Student: What is the target, and where does the binder sit on it?

Tutor: It is uL24, a protein of the large ribosomal subunit. The binder, a nanobody, is modelled against a patch of strands and neighbouring loops that mixes acidic and nonpolar side chains. All the structures and binding effects here come from computation, not measurement.

Student: The target sequence is: MVRVISSQPRKQRKARYNAPHHMRGSLLHAALSKELQGKYKRRSIRVIKGDTVKVLRGDHAGTEGLVDYVITRDARIVVDGVSVKKADGTEVPRPVDPSNVMITDLNLEDKRREQKLSGE

The starting nanobody is: EVQLVESGGGVVQPGGSLRLSCAASGFTYIIHRMYWYRQAAGIERELIASISFDGYIYYVDSVKGRFTISRDNSENTMYLQMNSLRAEDTGLYYCTAQELSESDDGGFTLRRYWGQGTLVTVSS

Backbone model:
Amino acid sequence: MVRVISSQPRKQRKARYNAPHHMRGSLLHAALSKELQGKYKRRSIRVIKGDTVKVLRGDHAGTEGLVDYVITRDARIVVDGVSVKKADGTEVPRPVDPSNVMITDLNLEDKRREQKLSGE
Amino acid sequence: EVQLVESGGGVVQPGGSLRLSCAASGFTYIIHRMYWYRQAAGIERELIASISFDGYIYYVDSVKGRFTISRDNSENTMYLQMNSLRAEDTGLYYCTAQELSESDDGGFTLRRYWGQGTLVTVSS
């Protein structure tokens, strides 16, 4: 099924998707590369839009790309290059589980994230 | 249909610079991401850089620090500034773009387009 990727938060149905209040935030964590683990002294972090990841498992294993979207409800991410081609030549994004990717480059645009990484 | 027109290729000496352009036209939806690929003789086409509509950038390691990708969303034009060129940068440089379109069921699909390529020759 194609997931809706919206440039506008017009989907007022998100109340049905706010059930995950139990704060098991590790569902959106992805492992850091060994280089990044050594640099930041942590094994994983919550993946965000703009991170670069490499797919480790599945049909798209070996693909490296930017994270285009994070689907919090499904604990999935949309990675550039991870899609299924339809017969009419269009592509449908195939969201992946963050447990199946490795972060190879971090989006440090948000200073709060950068401070958290530096402070542990 | 989306059309991509590359320009700016040419012959330069090592250490020189070139600036490539790729102008996109004919799209119906947002051009979600634009890419530069390079193909040297006898080698498979390789991705070297990409830039999203929101400005997120990827570079392959071999060009980091030497190449700068940018885009002008109002003109749907992407640029690649290539500095400190080396002989191994010689090749045909292709622009590609992904258009994000709505499917009939309210989802989104991606359609990829390719340019014709512009030749870059770095002669030793």

Numbering sequentially along each chain, rather than by an antibody scheme, what touches what?

Tutor: In the binder's CDR1, His32 hydrogen-bonds to target Asp68, Tyr35 to target Asp80, and Arg33 forms salt bridges with those aspartates. In CDR2, Asp54 pairs with target Lys49, while Tyr56 and Tyr58 lie around target Leu66. In CDR3, Leu110 makes a backbone hydrogen bond with target Glu91.

Student: After F108I, does the nanobody bind more or less avidly?

Tutor: More avidly, the prediction suggests. In CDR3, Phe108 only grazes target Pro93, whereas isoleucine packs against it. The smaller, branched side chain may fit the proline ring better. This variant becomes the parent, the design that further swaps are made on and compared with.

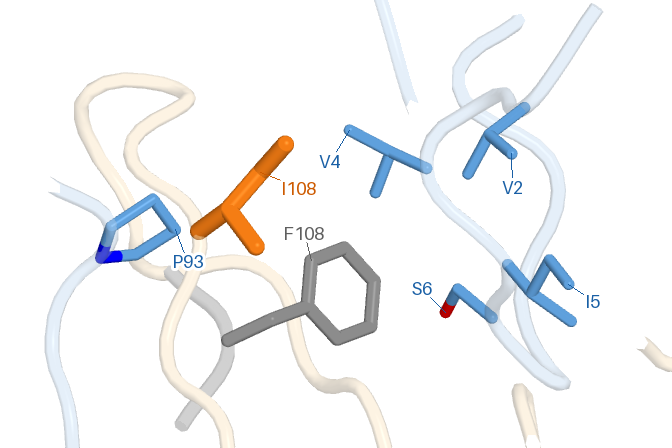
F108I near target Pro93 and Val2, with the old side chain gray, the new one orange and target residues blue. Dashes in these pictures mark polar contacts in a single prediction; the text counts only contacts that most of the models share.

Student: Would R33Y count as an affinity-maturing swap?

Tutor: No, it sharply erodes predicted affinity. Binder Arg33 rests on target Leu66 and pairs with Asp68 and Asp80, a charge pairing tyrosine cannot supply. That loss may be too costly in this parent, though the variant has no reliable pose to inspect.

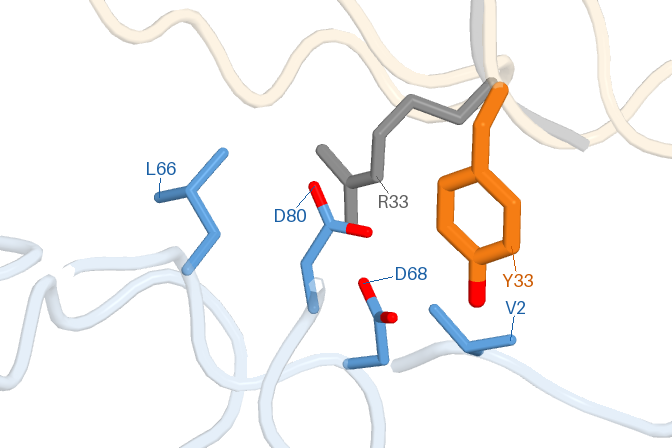
R33Y overlaid on the parent's pose, beside target Leu66, Asp68 and Asp80.

Student: Does the T109S variant enhance binding?

Tutor: No, modelled binding is about the same. In CDR3, Thr109 packs against target Thr90, while serine, a methyl group smaller, just brushes Thr90 and Glu91. That packing seems to matter little, and the parent stays.

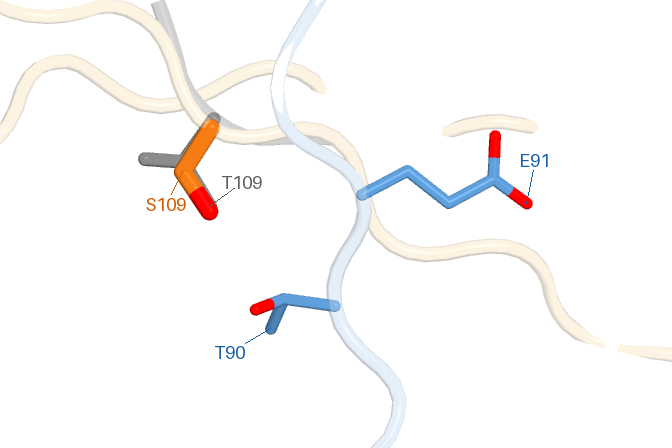
T109S beside target Thr90 and Glu91.

Student: Does I57T/T109S reduce affinity?

Tutor: No, it raises predicted affinity, and both swaps are kept. CDR2 position 57 hardly reaches target Leu66 before or after, and Ser109 again loosens the contact with target Thr90. Binder Tyr56 gains packing on target Asn107 relative to the parent. Since T109S alone is neutral, I57T or the combination is probably responsible, perhaps by adjusting CDR2.

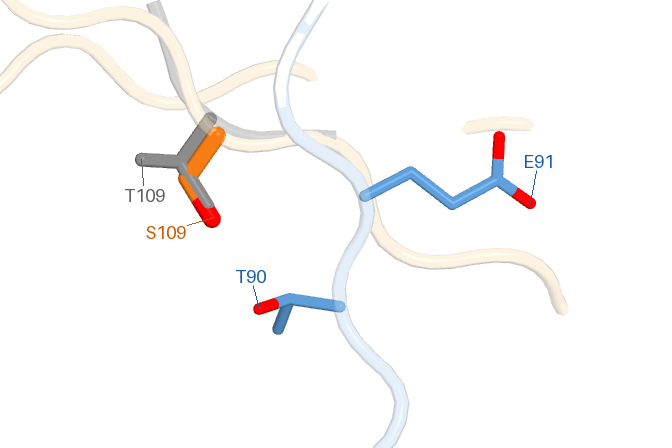
The T109S swap of this pair, with target Thr90 and Glu91.

Student: Is binding impaired by R33Y on this new parent?

Tutor: Yes, it is predicted to be severely impaired. Again the salt bridges to target Asp68 and Asp80 are given up, and no dependable pose emerges. The newly kept swaps evidently do not compensate.

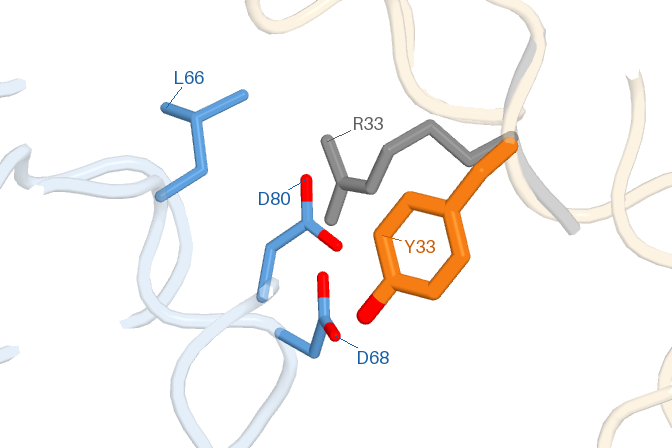
R33Y placed on the parent's pose, with target Leu66, Asp68 and Asp80.

Student: After Q98R, is binding tighter or weaker?

Tutor: Much weaker, by the prediction. Gln98 in CDR3 lightly touches target Asp80 and Glu91, so arginine might look attractive, yet the variant cannot be placed with confidence. Perhaps the longer side chain lacks room, but the contacts don't settle it.

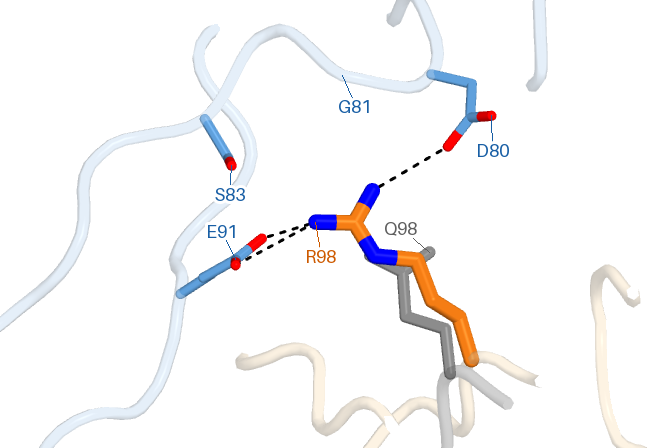
Q98R near target Asp80, Ser83 and Glu91.

Student: Would Y56T/L110F mature affinity?

Tutor: No, computed affinity falls steeply. Binder Tyr56 spreads over target Lys49, Gly50 and Leu66 and hydrogen-bonds to Asn107 and Glu109; threonine only skims part of that surface. Binder Phe110 keeps the backbone bond to target Glu91 and the packing on Pro93, but not the packing on Glu91. The pose shifts, and binder Arg33 and Tyr58 lose some packing too. Shrinking Tyr56 is a plausible cause, though neither swap is isolated.

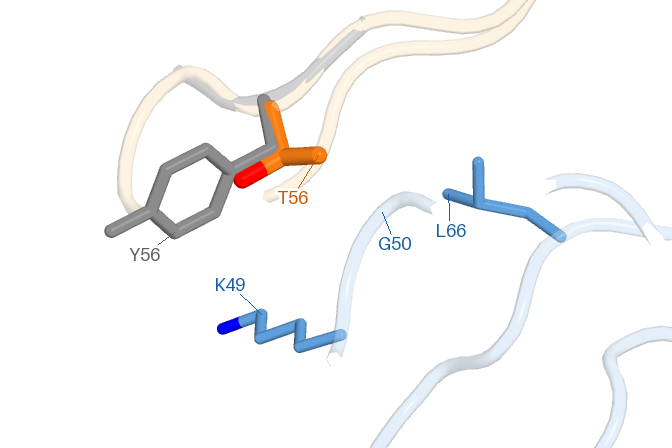
Y56T with the parent overlaid on the new pose, near target Lys49, Gly50 and Leu66.

Student: Does the R33A/Y58R variant enhance binding?

Tutor: No, it greatly reduces predicted binding. Alanine cannot make the binder's salt bridges to target Asp68 and Asp80, and the other swap removes the ring lying on target Thr52, Glu64 and Leu66. With simultaneous changes and no trustworthy pose, the blame cannot be divided.

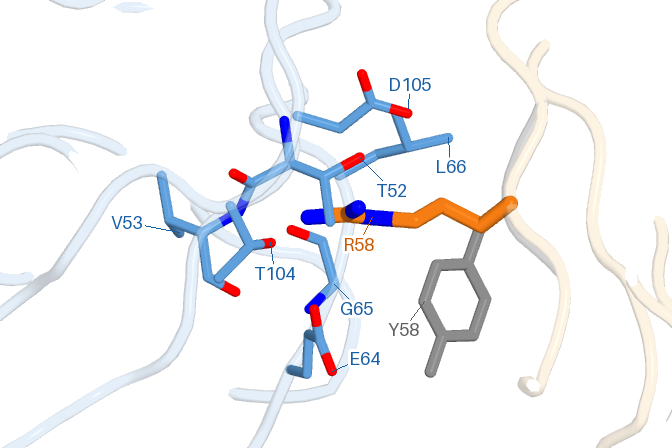
Y58R superimposed on the parent's pose, near target Thr52, Glu64 and Leu66.

Student: Does L110Y reduce affinity for the target?

Tutor: No, it is expected to raise it, and this becomes the parent. Binder Tyr110 retains the backbone bond to target Glu91 and the packing on Pro93. Its own packing on Glu91 goes, but binder Gln98 now hydrogen-bonds to that glutamate and binder Arg112 forms a salt bridge with it. These polar gains may outweigh binder Ile108 losing its packing on Pro93.

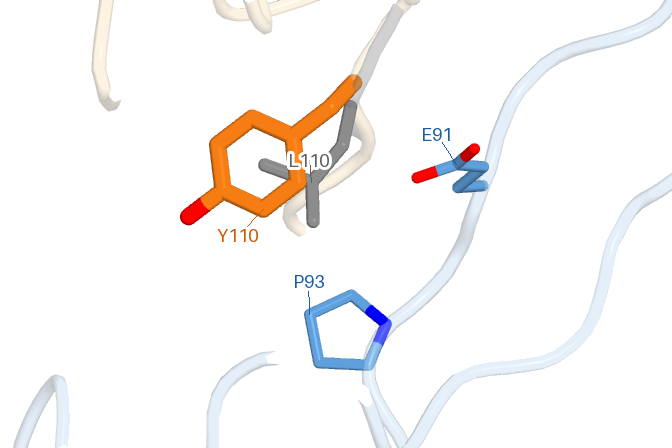
L110Y beside target Glu91 and Pro93.

Student: Is binding impaired by Y56R?

Tutor: Yes, in the model it is. Arginine gains a salt bridge with target Glu109, but of the tyrosine's broad footprint it packs only against Gly50. Binder His32, Arg33 and Asp54 also lose packing. A charge pair seems a poor exchange for the ring's coverage.

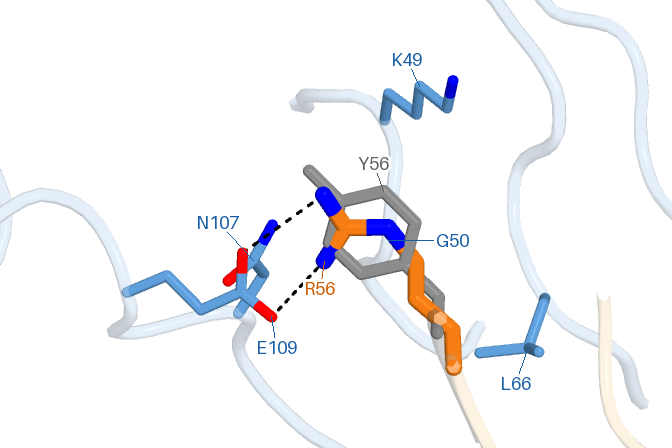
Y56R among target Lys49, Gly50, Leu66, Asn107 and Glu109.

Student: After Y58R/S101R, does the nanobody bind more or less avidly?

Tutor: Less avidly, as modelled. Binder Arg58 forms a salt bridge with target Glu64 and still lies on Leu66, but leaves Thr52. In CDR3, Ser101 grazes target Thr90, while Arg101 finds no lasting partner. Binder Ser109 gains packing on target Val92. Losing the flat ring may outweigh the gains, but either swap could be responsible.

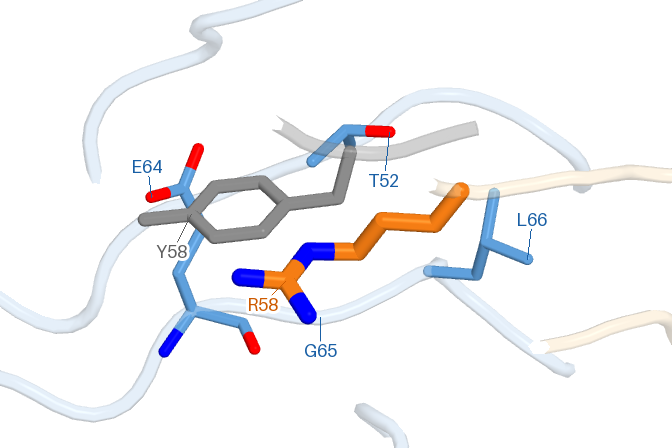
Y58R beside target Thr52, Glu64 and Leu66.

Student: Would T57V/R112K be an affinity-maturing change?

Tutor: No, it erodes predicted affinity. Binder Val57, like threonine, scarcely meets target Leu66. Binder Lys112 keeps the positive charge but not the salt bridge to target Glu91, and binder Gln98 loses its hydrogen bond there. Arginine's longer reach may matter, although T57V could also contribute.

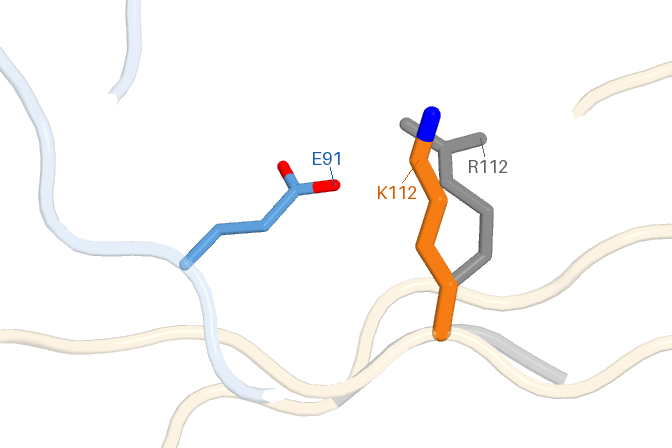
R112K beside target Glu91.

Student: Does Y56H enhance binding?

Tutor: No, it reduces computed binding. Binder His56 still packs against target Lys49, Gly50 and Leu66, but meets Asn107 and Glu109 through hydrogen bonds instead of packing. This suggests that tyrosine's larger ring is worth more here than those polar contacts.

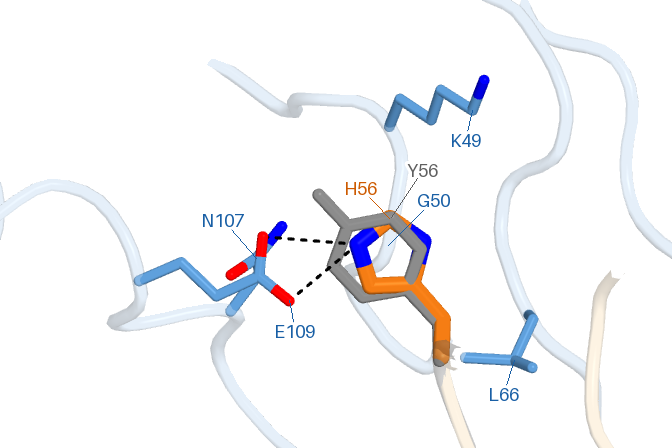
Y56H with the parent laid over the new pose, among target Lys49, Gly50, Leu66, Asn107 and Glu109.

Student: Does H32N lower affinity?

Tutor: No, predicted affinity stays about level, and the parent is retained. Binder His32 packs against and hydrogen-bonds to target Asp68, which asparagine merely brushes. The pose shifts, and binder Gln98 loses its bond to target Glu91. The contacts don't explain why this costs so little.

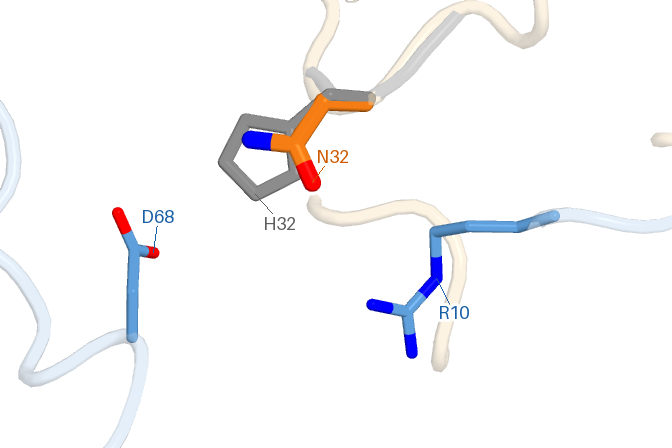
H32N with the parent overlaid on the new pose, near target Arg10 and Asp68.

Student: Is binding impaired by S109P/Y110H?

Tutor: Yes, heavily, according to the prediction. In the parent, Ser109 runs lightly along the target strand from Thr90 to Pro93, and Tyr110 bonds to its backbone. Proline could distort that stretch of CDR3, and histidine offers less packing surface, but without a credible pose both ideas are conjecture.

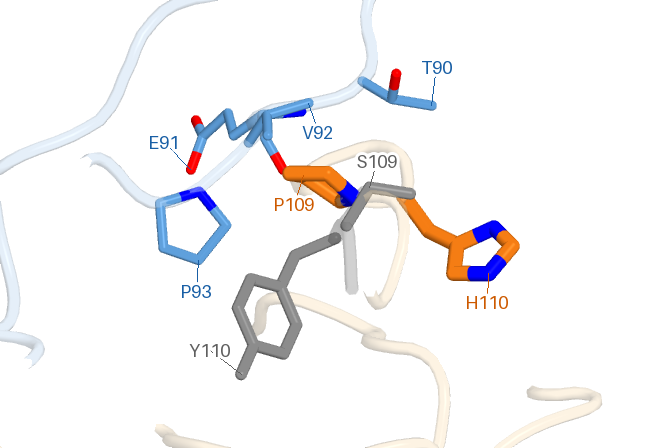
S109P/Y110H placed on the parent's pose, along target Thr90, Glu91, Val92 and Pro93.

Student: After R33Y/G107Y, is binding more or less avid?

Tutor: More avid, the model suggests, and both swaps are carried forward. Binder Tyr33 packs against target Leu66, Asp68 and Asp80 without arginine's salt bridges. In CDR3, Gly107 has no stable contact, while Tyr107 just reaches target Arg3. The pose shifts, with binder Tyr110 gaining packing on target Glu91 and binder Asp54 losing packing on target Lys49.

R33Y alone fares very badly in earlier parents, so context seems decisive. Tyr107 may enable it, but so may Tyr110, which those parents lack.

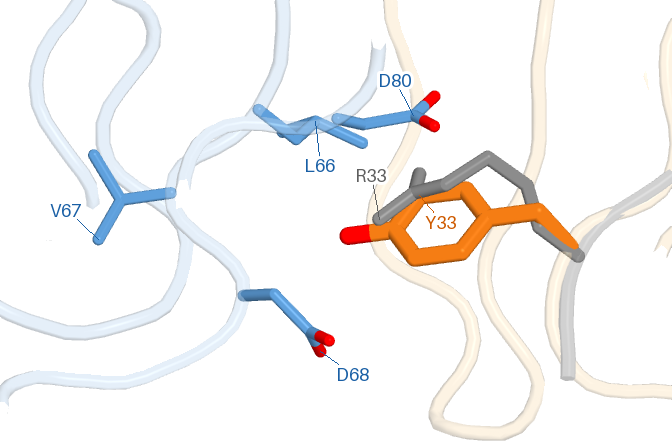
R33Y with the parent laid over the new pose, near target Leu66, Val67, Asp68 and Asp80.

Student: Would D105N/Y110L mature affinity?

Tutor: No, predicted affinity drops sharply, and no convincing pose is found. Binder Asp105 in CDR3 has no steady target partner, while Tyr110 lies against target Glu91 and Pro93. Leucine serves in earlier parents, so this one may depend more on the tyrosine, or Asp105 may help shape the loop.

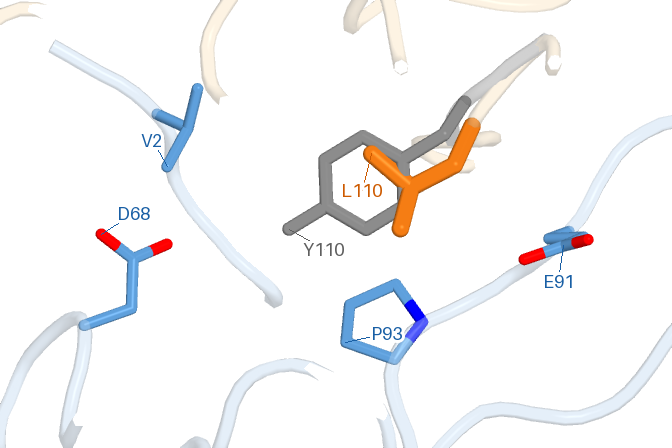
Y110L overlaid on the parent's pose, near target Glu91 and Pro93.

Student: Which design comes out best overall?

Tutor: The one carrying R33Y/I57T/G107Y/F108I/T109S/L110Y, which has a confidently modelled interface and is predicted to bind far better than the start. Its sequence is: EVQLVESGGGVVQPGGSLRLSCAASGFTYIIHYMYWYRQAAGIERELIASISFDGYTYYVDSVKGRFTISRDNSENTMYLQMNSLRAEDTGLYYCTAQELSESDDGYISYRRYWGQGTLVTVSS

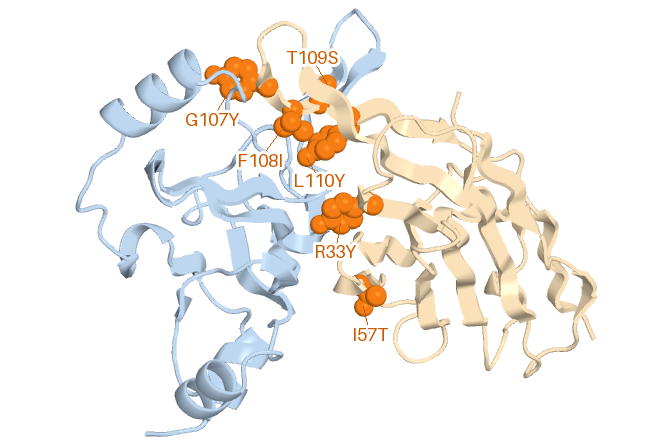
The whole final complex, with the target pale blue, the binder pale orange and side chains that differ from the start as orange spheres.

Student: So what does this target want from a binder?

Tutor: The predictions favor broad aromatic cover around target Leu66, supplied by binder Tyr56 and Tyr58, with binder Asp54 pairing with target Lys49. At target Asp68 and Asp80, binder His32 and Tyr35 provide hydrogen bonds, though His32 seems replaceable by asparagine. Binder position 33 suits arginine, or tyrosine in the company of Tyr107 and Tyr110.

Along target Glu91 and Pro93, they favor binder Tyr110, with its backbone bond and packing, and Arg112 for a salt bridge. Binder Arg111 also hydrogen-bonds to the backbone of target Asp88.

They disfavor shrinking Tyr56 and adding arginine just because acidic residues are near: every variant introducing it at binder position 56, 58 or 98 fares worse. Proline at 109 and lysine at 112 are also suspect, though each appears only alongside another swap.